The target was a MafI family immunity protein from Nocardioides sp., possibly just one domain of it. The site lay mostly on helices and took in a few adjoining loop residues. The binder was an antibody Fv, numbered here sequentially along each chain rather than by an antibody scheme. All structures were predicted, and every binding outcome was computed from them, not measured.

Target sequence: MNAYLLECVGFFEEVRGMVPAIDLADARSLLDHGEPAEGVSILAWVLAEQGITITNEMAAKVRRLTAELIDPQDLPAQFRV

Starting Fv: VH: EVQLVQSGAEVKKPGESLNISCKASGYTFTDDLIAWVRQLPGKGLEWMGIIDPEYSETRYSPSFQGQVTISADKSISTAYLQWRSLKASDSAVYYCARHGLSFHSFDLWGRGTLVTVSS VL: QSVLTQPPSVSGAPGQRVTISCAGSSSNIGAAFSVYWYQQLPGTAPKLLIYGNDKRPSGVPDRFSGSKSGTSASLAITGLQAEDEADYYCQSRDRFGPASTVFGTGTKVTVL

Predicted structure:
Amino acid sequence: MNAYLLECVGFFEEVRGMVPAIDLADARSLLDHGEPAEGVSILAWVLAEQGITITNEMAAKVRRLTAELIDPQDLPAQFRV
Amino acid sequence: EVQLVQSGAEVKKPGESLNISCKASGYTFTDDLIAWVRQLPGKGLEWMGIIDPEYSETRYSPSFQGQVTISADKSISTAYLQWRSLKASDSAVYYCARHGLSFHSFDLWGRGTLVTVSS
Amino acid sequence: QSVLTQPPSVSGAPGQRVTISCAGSSSNIGAAFSVYWYQQLPGTAPKLLIYGNDKRPSGVPDRFSGSKSGTSASLAITGLQAEDEADYYCQSRDRFGPASTVFGTGTKVTVL
């Protein structure tokens, strides 16, 4: 498992337990099937939709992990700064 | 053989209840999600909602929230779509589909259940 | 609920190339979510045709290809055959709802 994928899985594990398991299923599938950046993006939207408080550290991590796939303006507002 | 087997066609009247089923075989039922998809006559596919059979957690399309109930019985590897009171506008084919090999991919489909609601 | 817009029909002669557009928005394809395609032969259930924008499951011929750009996606069928006459649906995730899925409006392919 490469360092980038380990970091994306690590973020998934940080989010696990914050929201119901069914809301993580899409992200888990993407992480397992070679689309970790899309998986992290879905986690960001799940957190934002459910009103979870987003730390500056989480926001910076999400922006970094999705940078090559996703324009920052397409992330939830809480993650853009 | 990996398959989803749906219950047979239904002819009902407005106001009647209905429960249609989707039985999984050939894979571990609780490993994947099951979605229900409606197809009105001559129309396209509409996602209705999805269930995680492991935890019996559901999510519904806004258009179907409160209109149907999705459930599962993991002891018999079966998902259900239920109406309390059918309307003529519920006449359609209803598919169950597994969220499987692809990301948001419905890689396994039942053959569909035709529901006809008429007076 | 959001929908992905497809042309109602396209047609081609055997051996020709046809394309099917799938127009989304910033809430789905434009949010960098993957696009999937399904083939529905007359009187049958849909079958997965393309996943992850451009990947084919085992058994799907390479004359089917997918692509994605911006807020839109496209399915191309080359070497059109009579058996390709079917309805085709794109599908993606929508960010405005938990576990949310949106289907395209569907395109009937007619082989002349």

In the starting model, the heavy chain covered the target helix carrying A21, I22, D23, A25 and D26. The light chain shared that helix and extended over target E35, E38, I42, W45, L69 and I70. This design was the first reference. Each candidate was made from the reference, compared with it, and replaced it only if predicted to bind better.

The candidate containing light-chain A99->D was predicted to bind the target far more loosely and was dropped. The alanine, in CDR-L3, had only grazed target D26. With aspartate there, the Fv could not be placed reliably on the target. Repulsion between neighbouring carboxylates was a plausible cause.

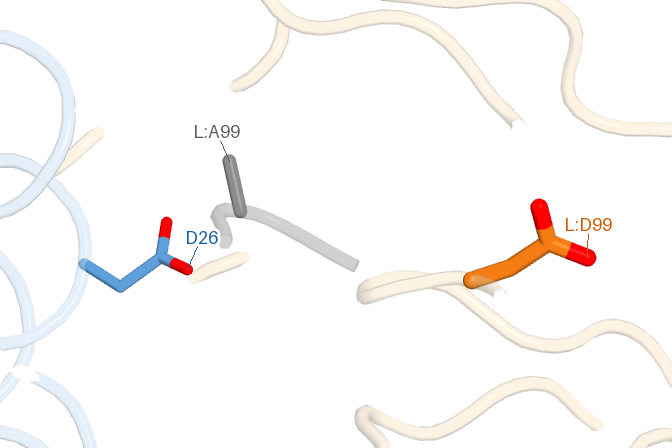
Light-chain A99->D overlaid on the earlier pose beside target D26, with the old side chain gray, the new one orange and target residues blue. Each close-up shows one of several predicted models, with close polar atoms joined by dashes; a bond that most other predictions lack is treated as absent in the text.

Introduced together, heavy-chain D52->R and L101->P and light-chain S34->L and R95->K greatly loosened predicted binding, and the reference stood. Heavy-chain D52 had rested against target I22, and L101 had brushed target H33. Light-chain S34 had hydrogen-bonded to target E38 through both backbone and side chain, while R95 had lain against target W45. The candidate gave no dependable complex. Leucine has no hydroxyl to offer E38 and proline restricts a loop's backbone, but no single mutation could be blamed.

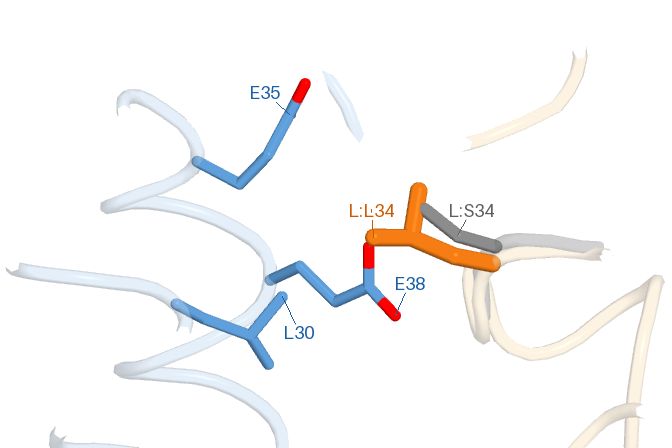
Light-chain S34->L overlaid on the earlier pose, with target L30, E35 and E38.

The predicted effect of heavy-chain D52->Y on affinity was beneficial, and this candidate became the reference. In CDR-H2, the aspartate had touched only target I22, whereas the tyrosine covered A21 as well. Heavy-chain E57 also gained contact with target P20 and A21, and heavy-chain L101 with target A25. An aromatic ring probably suited this nonpolar patch better than a carboxylate, which is costly to strip of water.

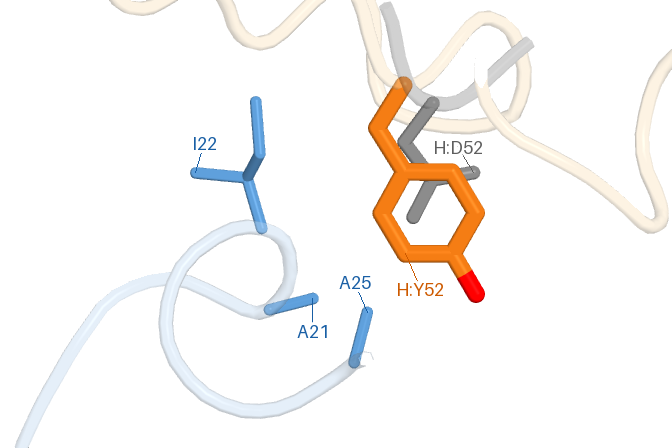
Heavy-chain D52->Y with target A21, I22 and A25.

The candidate carrying heavy-chain R59->K bound more loosely in the prediction and was set aside. Like the arginine, this CDR-H2 lysine lay against target I22 and formed a salt bridge with D23. Elsewhere, light-chain P98 lost contact with target E49. Arginine's broad, flat guanidinium may have fitted better than lysine's compact amine, but the contacts did not clearly explain the difference.

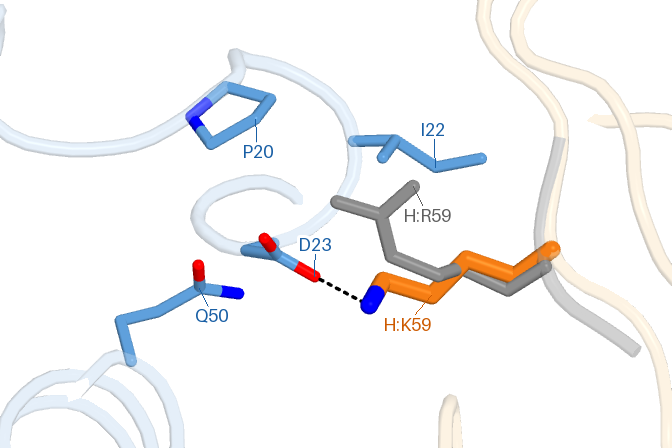
Heavy-chain R59->K with target P20, I22, D23 and Q50.

Engineered into the reference, light-chain G97->L roughly preserved predicted binding and was not carried forward. The glycine backbone, in CDR-L3, had hydrogen-bonded to target E49, while the leucine made no lasting contact. Light-chain P98 again let go of E49. These contacts therefore appeared dispensable, which also made the P98 loss a weak explanation for the previous candidate.

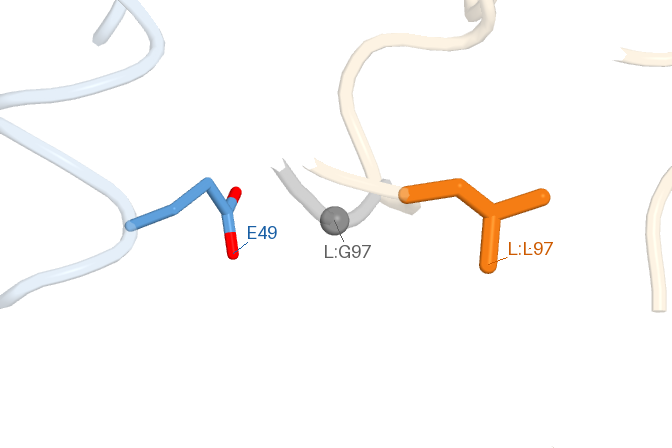
Light-chain G97->L with target E49.

For heavy-chain F103->G, the computed effect on affinity was favourable, and the mutation entered the reference. The phenylalanine, in CDR-H3, had made no consistent contact with the target. The glycine hydrogen-bonded to target S29 through its backbone, while heavy-chain L101 and H104 gave up their own contacts with that serine. Removing an unused ring and adding flexibility may have let the loop settle more comfortably against the helix.

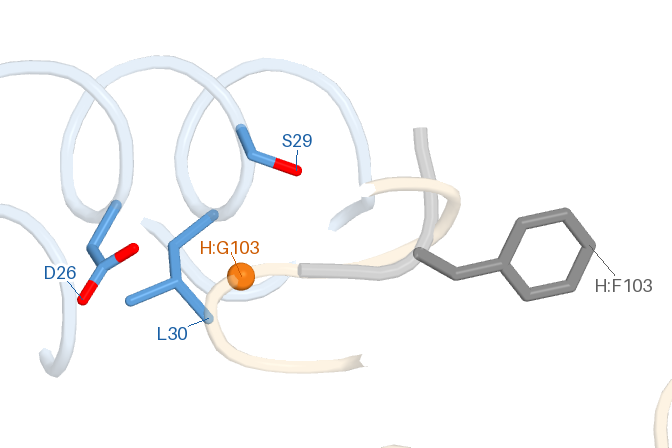
Heavy-chain F103->G with target D26, S29 and L30, the old binder overlaid on the new pose.

The sequence combining heavy-chain H99->R and S102->I with light-chain R93->L was predicted to bind much more loosely and was discarded. At heavy-chain 99, a hydrogen bond to target D26 became a salt bridge. At heavy-chain 102, contact was marginal before and after. Light-chain R93 had formed a salt bridge with target D26 and leaned on I42, but the leucine only skimmed D26, L30 and I42. Heavy-chain H104 gained contact with target S29 and L30, while the bond from heavy-chain G103 to S29 and the contact of light-chain A32 with target L69 disappeared. Losing R93 was a reasonable suspect, though it was not tested alone.

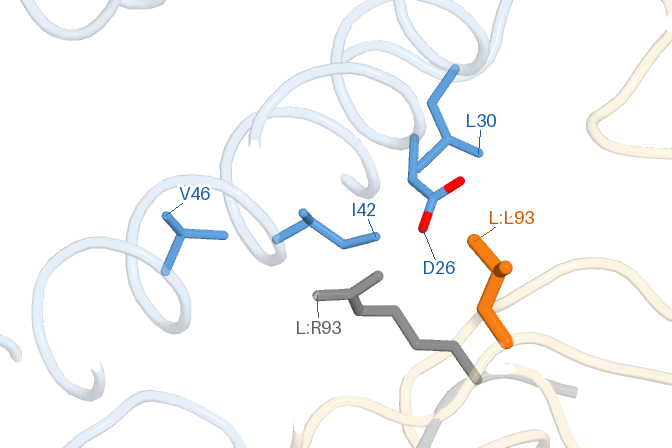
Light-chain R93->L with target D26, L30, I42 and V46.

Placed in the reference, heavy-chain G100->Y loosened modelled binding and was not kept. The glycine backbone had hydrogen-bonded to target S29, which the tyrosine hardly reached. CDR-H3 rearranged its contacts: G103 also lost its bond to S29, L101 gained one, S102 bonded to target H33, and H104 met target L30. In this version of the loop, a side chain at 100 seemed to disturb the backbone's fit without supplying useful packing.

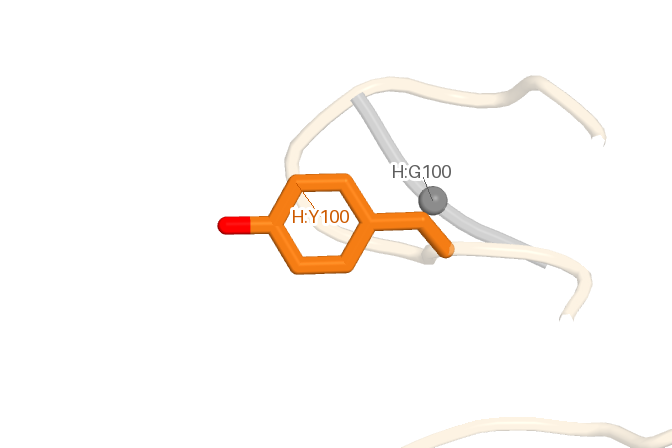
Heavy-chain G100->Y, with no target residue near enough to be drawn.

The expected effect of heavy-chain H99->R, L101->S and H104->A together was beneficial, and all three passed into the reference. R99 again replaced a hydrogen bond to target D26 with a salt bridge. Where L101 had brushed target S29 and H33, the serine backbone hydrogen-bonded to H33. H104 had packed against and hydrogen-bonded to D26, which the alanine scarcely touched. Heavy-chain D31 gained a backbone bond to target R28 and light-chain F33 reached target W45, while light-chain A32 lost target L69. A positive charge at D26 with smaller neighbours made chemical sense, but the credit belonged to the set.

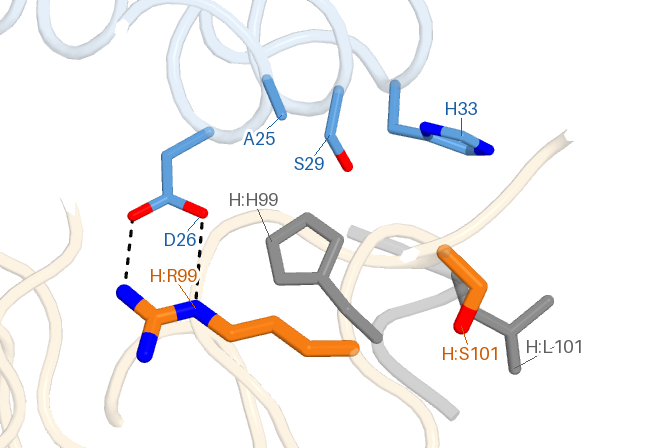
Heavy-chain L101->S and H99->R with target A25, D26, S29 and H33.

The candidate containing heavy-chain G100->A was computed to bind more loosely, so the reference was unchanged. As with tyrosine, the backbone bond from this position to target S29 faded to a glancing contact. Heavy-chain D31 also lost its bond to target R28. With these neighbours, even a methyl group apparently disturbed a loop shape that glycine allowed.

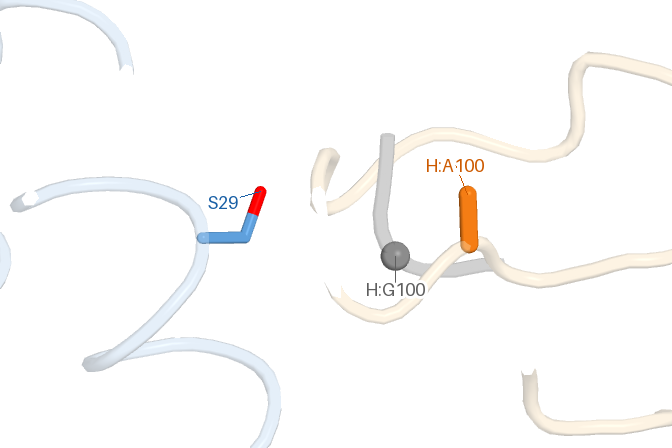
Heavy-chain G100->A with target S29.

Built into the reference, heavy-chain D31->E left predicted binding about the same and was not adopted. The aspartate, in CDR-H1, had hydrogen-bonded to target R28 through its backbone. The longer glutamate kept the charge but held no regular contact with the target, suggesting that this bond contributed little.

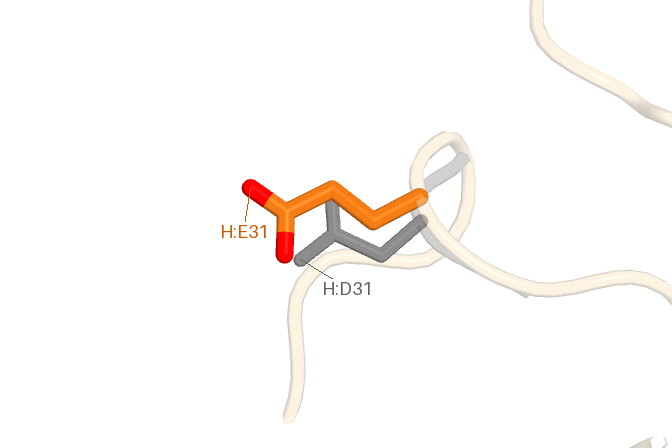
Heavy-chain D31->E, with no target residue within drawing range.

Essentially no effect on affinity was expected from light-chain F33->Y, and the reference kept its phenylalanine. That ring, in CDR-L1, had lain against target I42 and W45, whereas the tyrosine lay against E38 and I42. Light-chain R95 also gained a hydrogen bond to the backbone of target D74. Nonpolar contact with I42 was the shared feature, and the added hydroxyl brought no evident advantage.

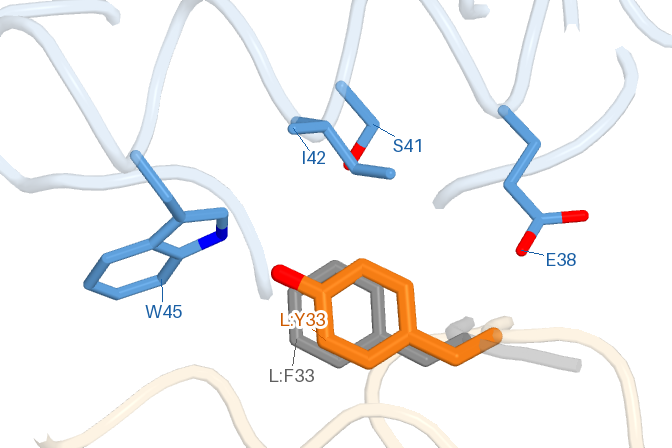
Light-chain F33->Y with target E38, S41, I42 and W45.

The sequence containing heavy-chain E57->R and T58->V and light-chain R95->M and F96->E was predicted to bind far more loosely and went no further. Heavy-chain E57 had covered target P20, A21 and I22 and hydrogen-bonded to the backbone of A21 and I22, while T58 had only grazed I22. Light-chain R95 and F96 had rested on target W45 and E49, respectively. No trustworthy pose emerged. Arginine cannot accept hydrogen bonds as glutamate does, and a new acid beside E49 could be repelled, but these possibilities were not separated.

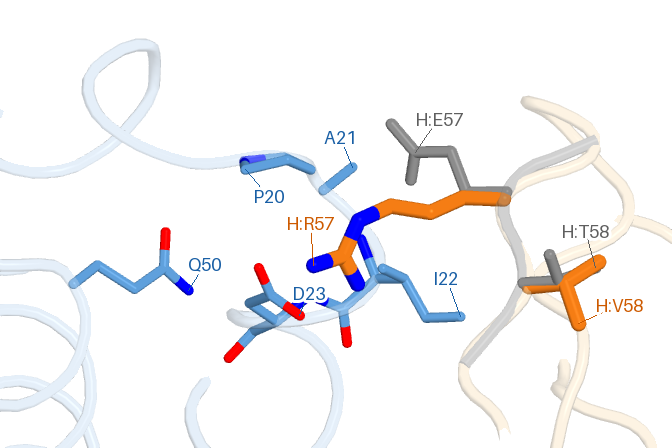
Heavy-chain E57->R and T58->V overlaid on the earlier pose, with target P20, A21, I22, D23 and Q50.

Engineered in together, heavy-chain G100->A and S102->I and light-chain F33->L and A99->T tightened predicted binding, and this candidate became the reference. Heavy-chain A100 now kept the backbone bond to target S29, added one to R28 and nestled against A25. Heavy-chain I102 gave up the serine's backbone bond to S29, but neighbouring S101 gained one. Light-chain L33 held target I42 and exchanged W45 for E38, and light-chain T99 made firm contact with target I22, which alanine had only brushed. Heavy-chain D32 formed a salt bridge with target R28 as D31 released it, and heavy-chain A104 closed on target D26. Since G100->A alone had lowered predicted affinity, its effect seemed to depend on the accompanying mutations, though which of them mattered was unresolved.

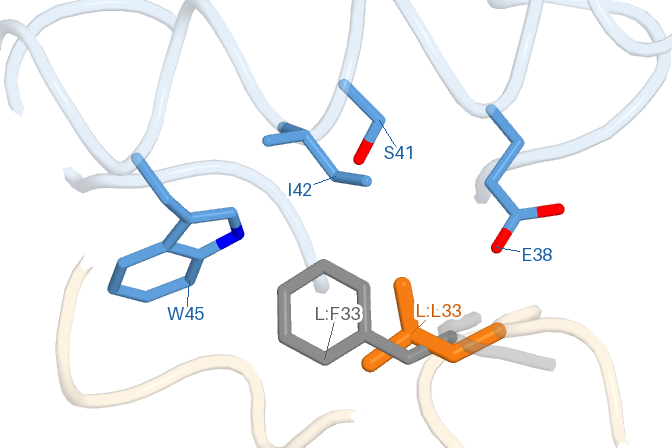
Light-chain F33->L with target E38, S41, I42 and W45.

The modelled effect of light-chain F96->M on affinity was negligible, and the mutation was not retained. The phenylalanine, in CDR-L3, had rested against target W45. Methionine kept that contact and also reached E49. A flexible hydrophobic side chain apparently served as well as a ring.

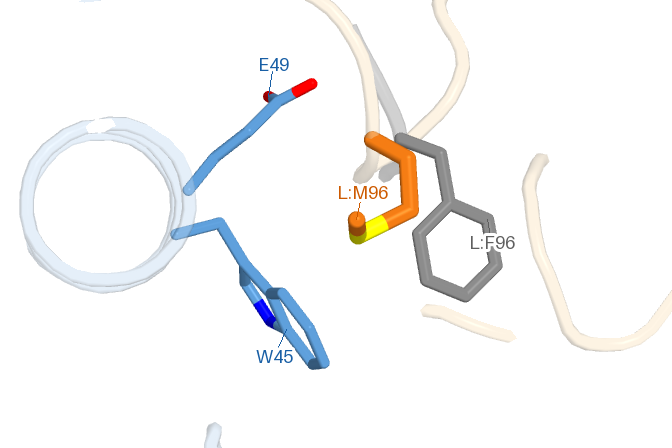
Light-chain F96->M with target W45 and E49.

The candidate carrying heavy-chain L33->P, I51->Y, S101->K and G103->F bound much more loosely in the prediction and was dropped. Heavy-chain L33 had covered target I22 and A25, and I51 had grazed I22, but neither replacement stayed in contact. K101 kept the backbone bond to target S29 and traded the one to H33 for packing. F103 left S29 to bond with the backbone of target H33 and lie against G34 and E35. The pose shifted: heavy-chain Y52 moved from target A21 to A25 and D26, heavy-chain E57 lost target P20, and heavy-chain E54 replaced D32 at target R28. The new contacts evidently did not compensate, although the cause could not be assigned to one mutation.

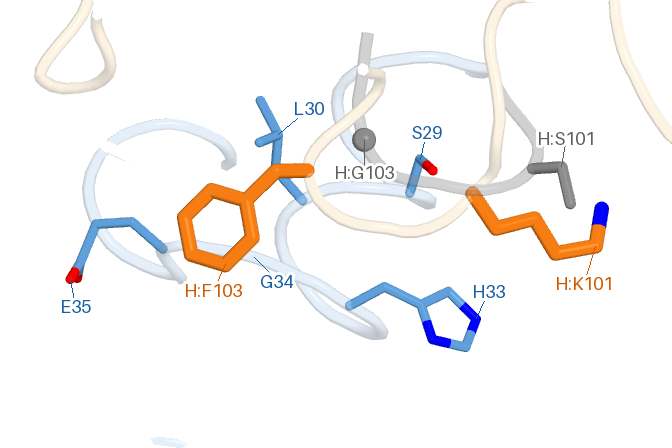
Heavy-chain G103->F and S101->K with target S29, L30, H33, G34 and E35.

The best design overall carried heavy-chain D52->Y, H99->R, G100->A, L101->S, S102->I, F103->G and H104->A, with light-chain F33->L and A99->T. It was predicted to bind far better than the start, and its interface was modelled with confidence.

Final Fv: VH: EVQLVQSGAEVKKPGESLNISCKASGYTFTDDLIAWVRQLPGKGLEWMGIIYPEYSETRYSPSFQGQVTISADKSISTAYLQWRSLKASDSAVYYCARRASIGASFDLWGRGTLVTVSS VL: QSVLTQPPSVSGAPGQRVTISCAGSSSNIGAALSVYWYQQLPGTAPKLLIYGNDKRPSGVPDRFSGSKSGTSASLAITGLQAEDEADYYCQSRDRFGPTSTVFGTGTKVTVL

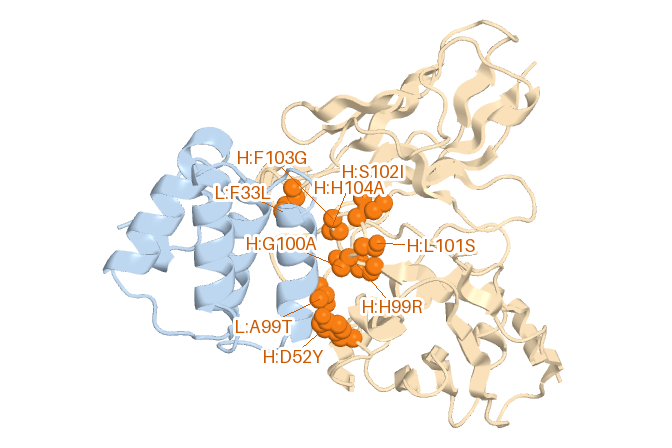
The whole final complex, with the target pale blue, the binder pale orange and side chains that differ from the start as orange spheres.

The predictions favoured nonpolar cover over target A21, I22 and A25, supplied by heavy-chain L33 and Y52 with help from Y55, alongside heavy-chain E57 bonding to the target backbone. They favoured arginine at the target's acids: heavy-chain R59 at D23, where lysine did less well, and heavy-chain R99 and light-chain R93 at D26. Heavy-chain D32 paired with target R28, and light-chain K55 with target E35. Along target S29 and H33, CDR-H3 did best with small residues at 100, 101, 103 and 104, bonding mainly through its backbone. On the light chain, the favoured design had S34 hydrogen-bonding to target E38, a hydrophobic residue at 33 against target I42, and R95 and a hydrophobic residue at 96 against target W45. Of all these choices, heavy-chain Y52, R59 and G103 had direct support from single mutations, while most others rested on contacts or combined changes. The predictions argued against an acid at light-chain 99 near target D26, against bulky rings at heavy-chain 100 or 103, and against judging a CDR-H3 mutation apart from the residues around it.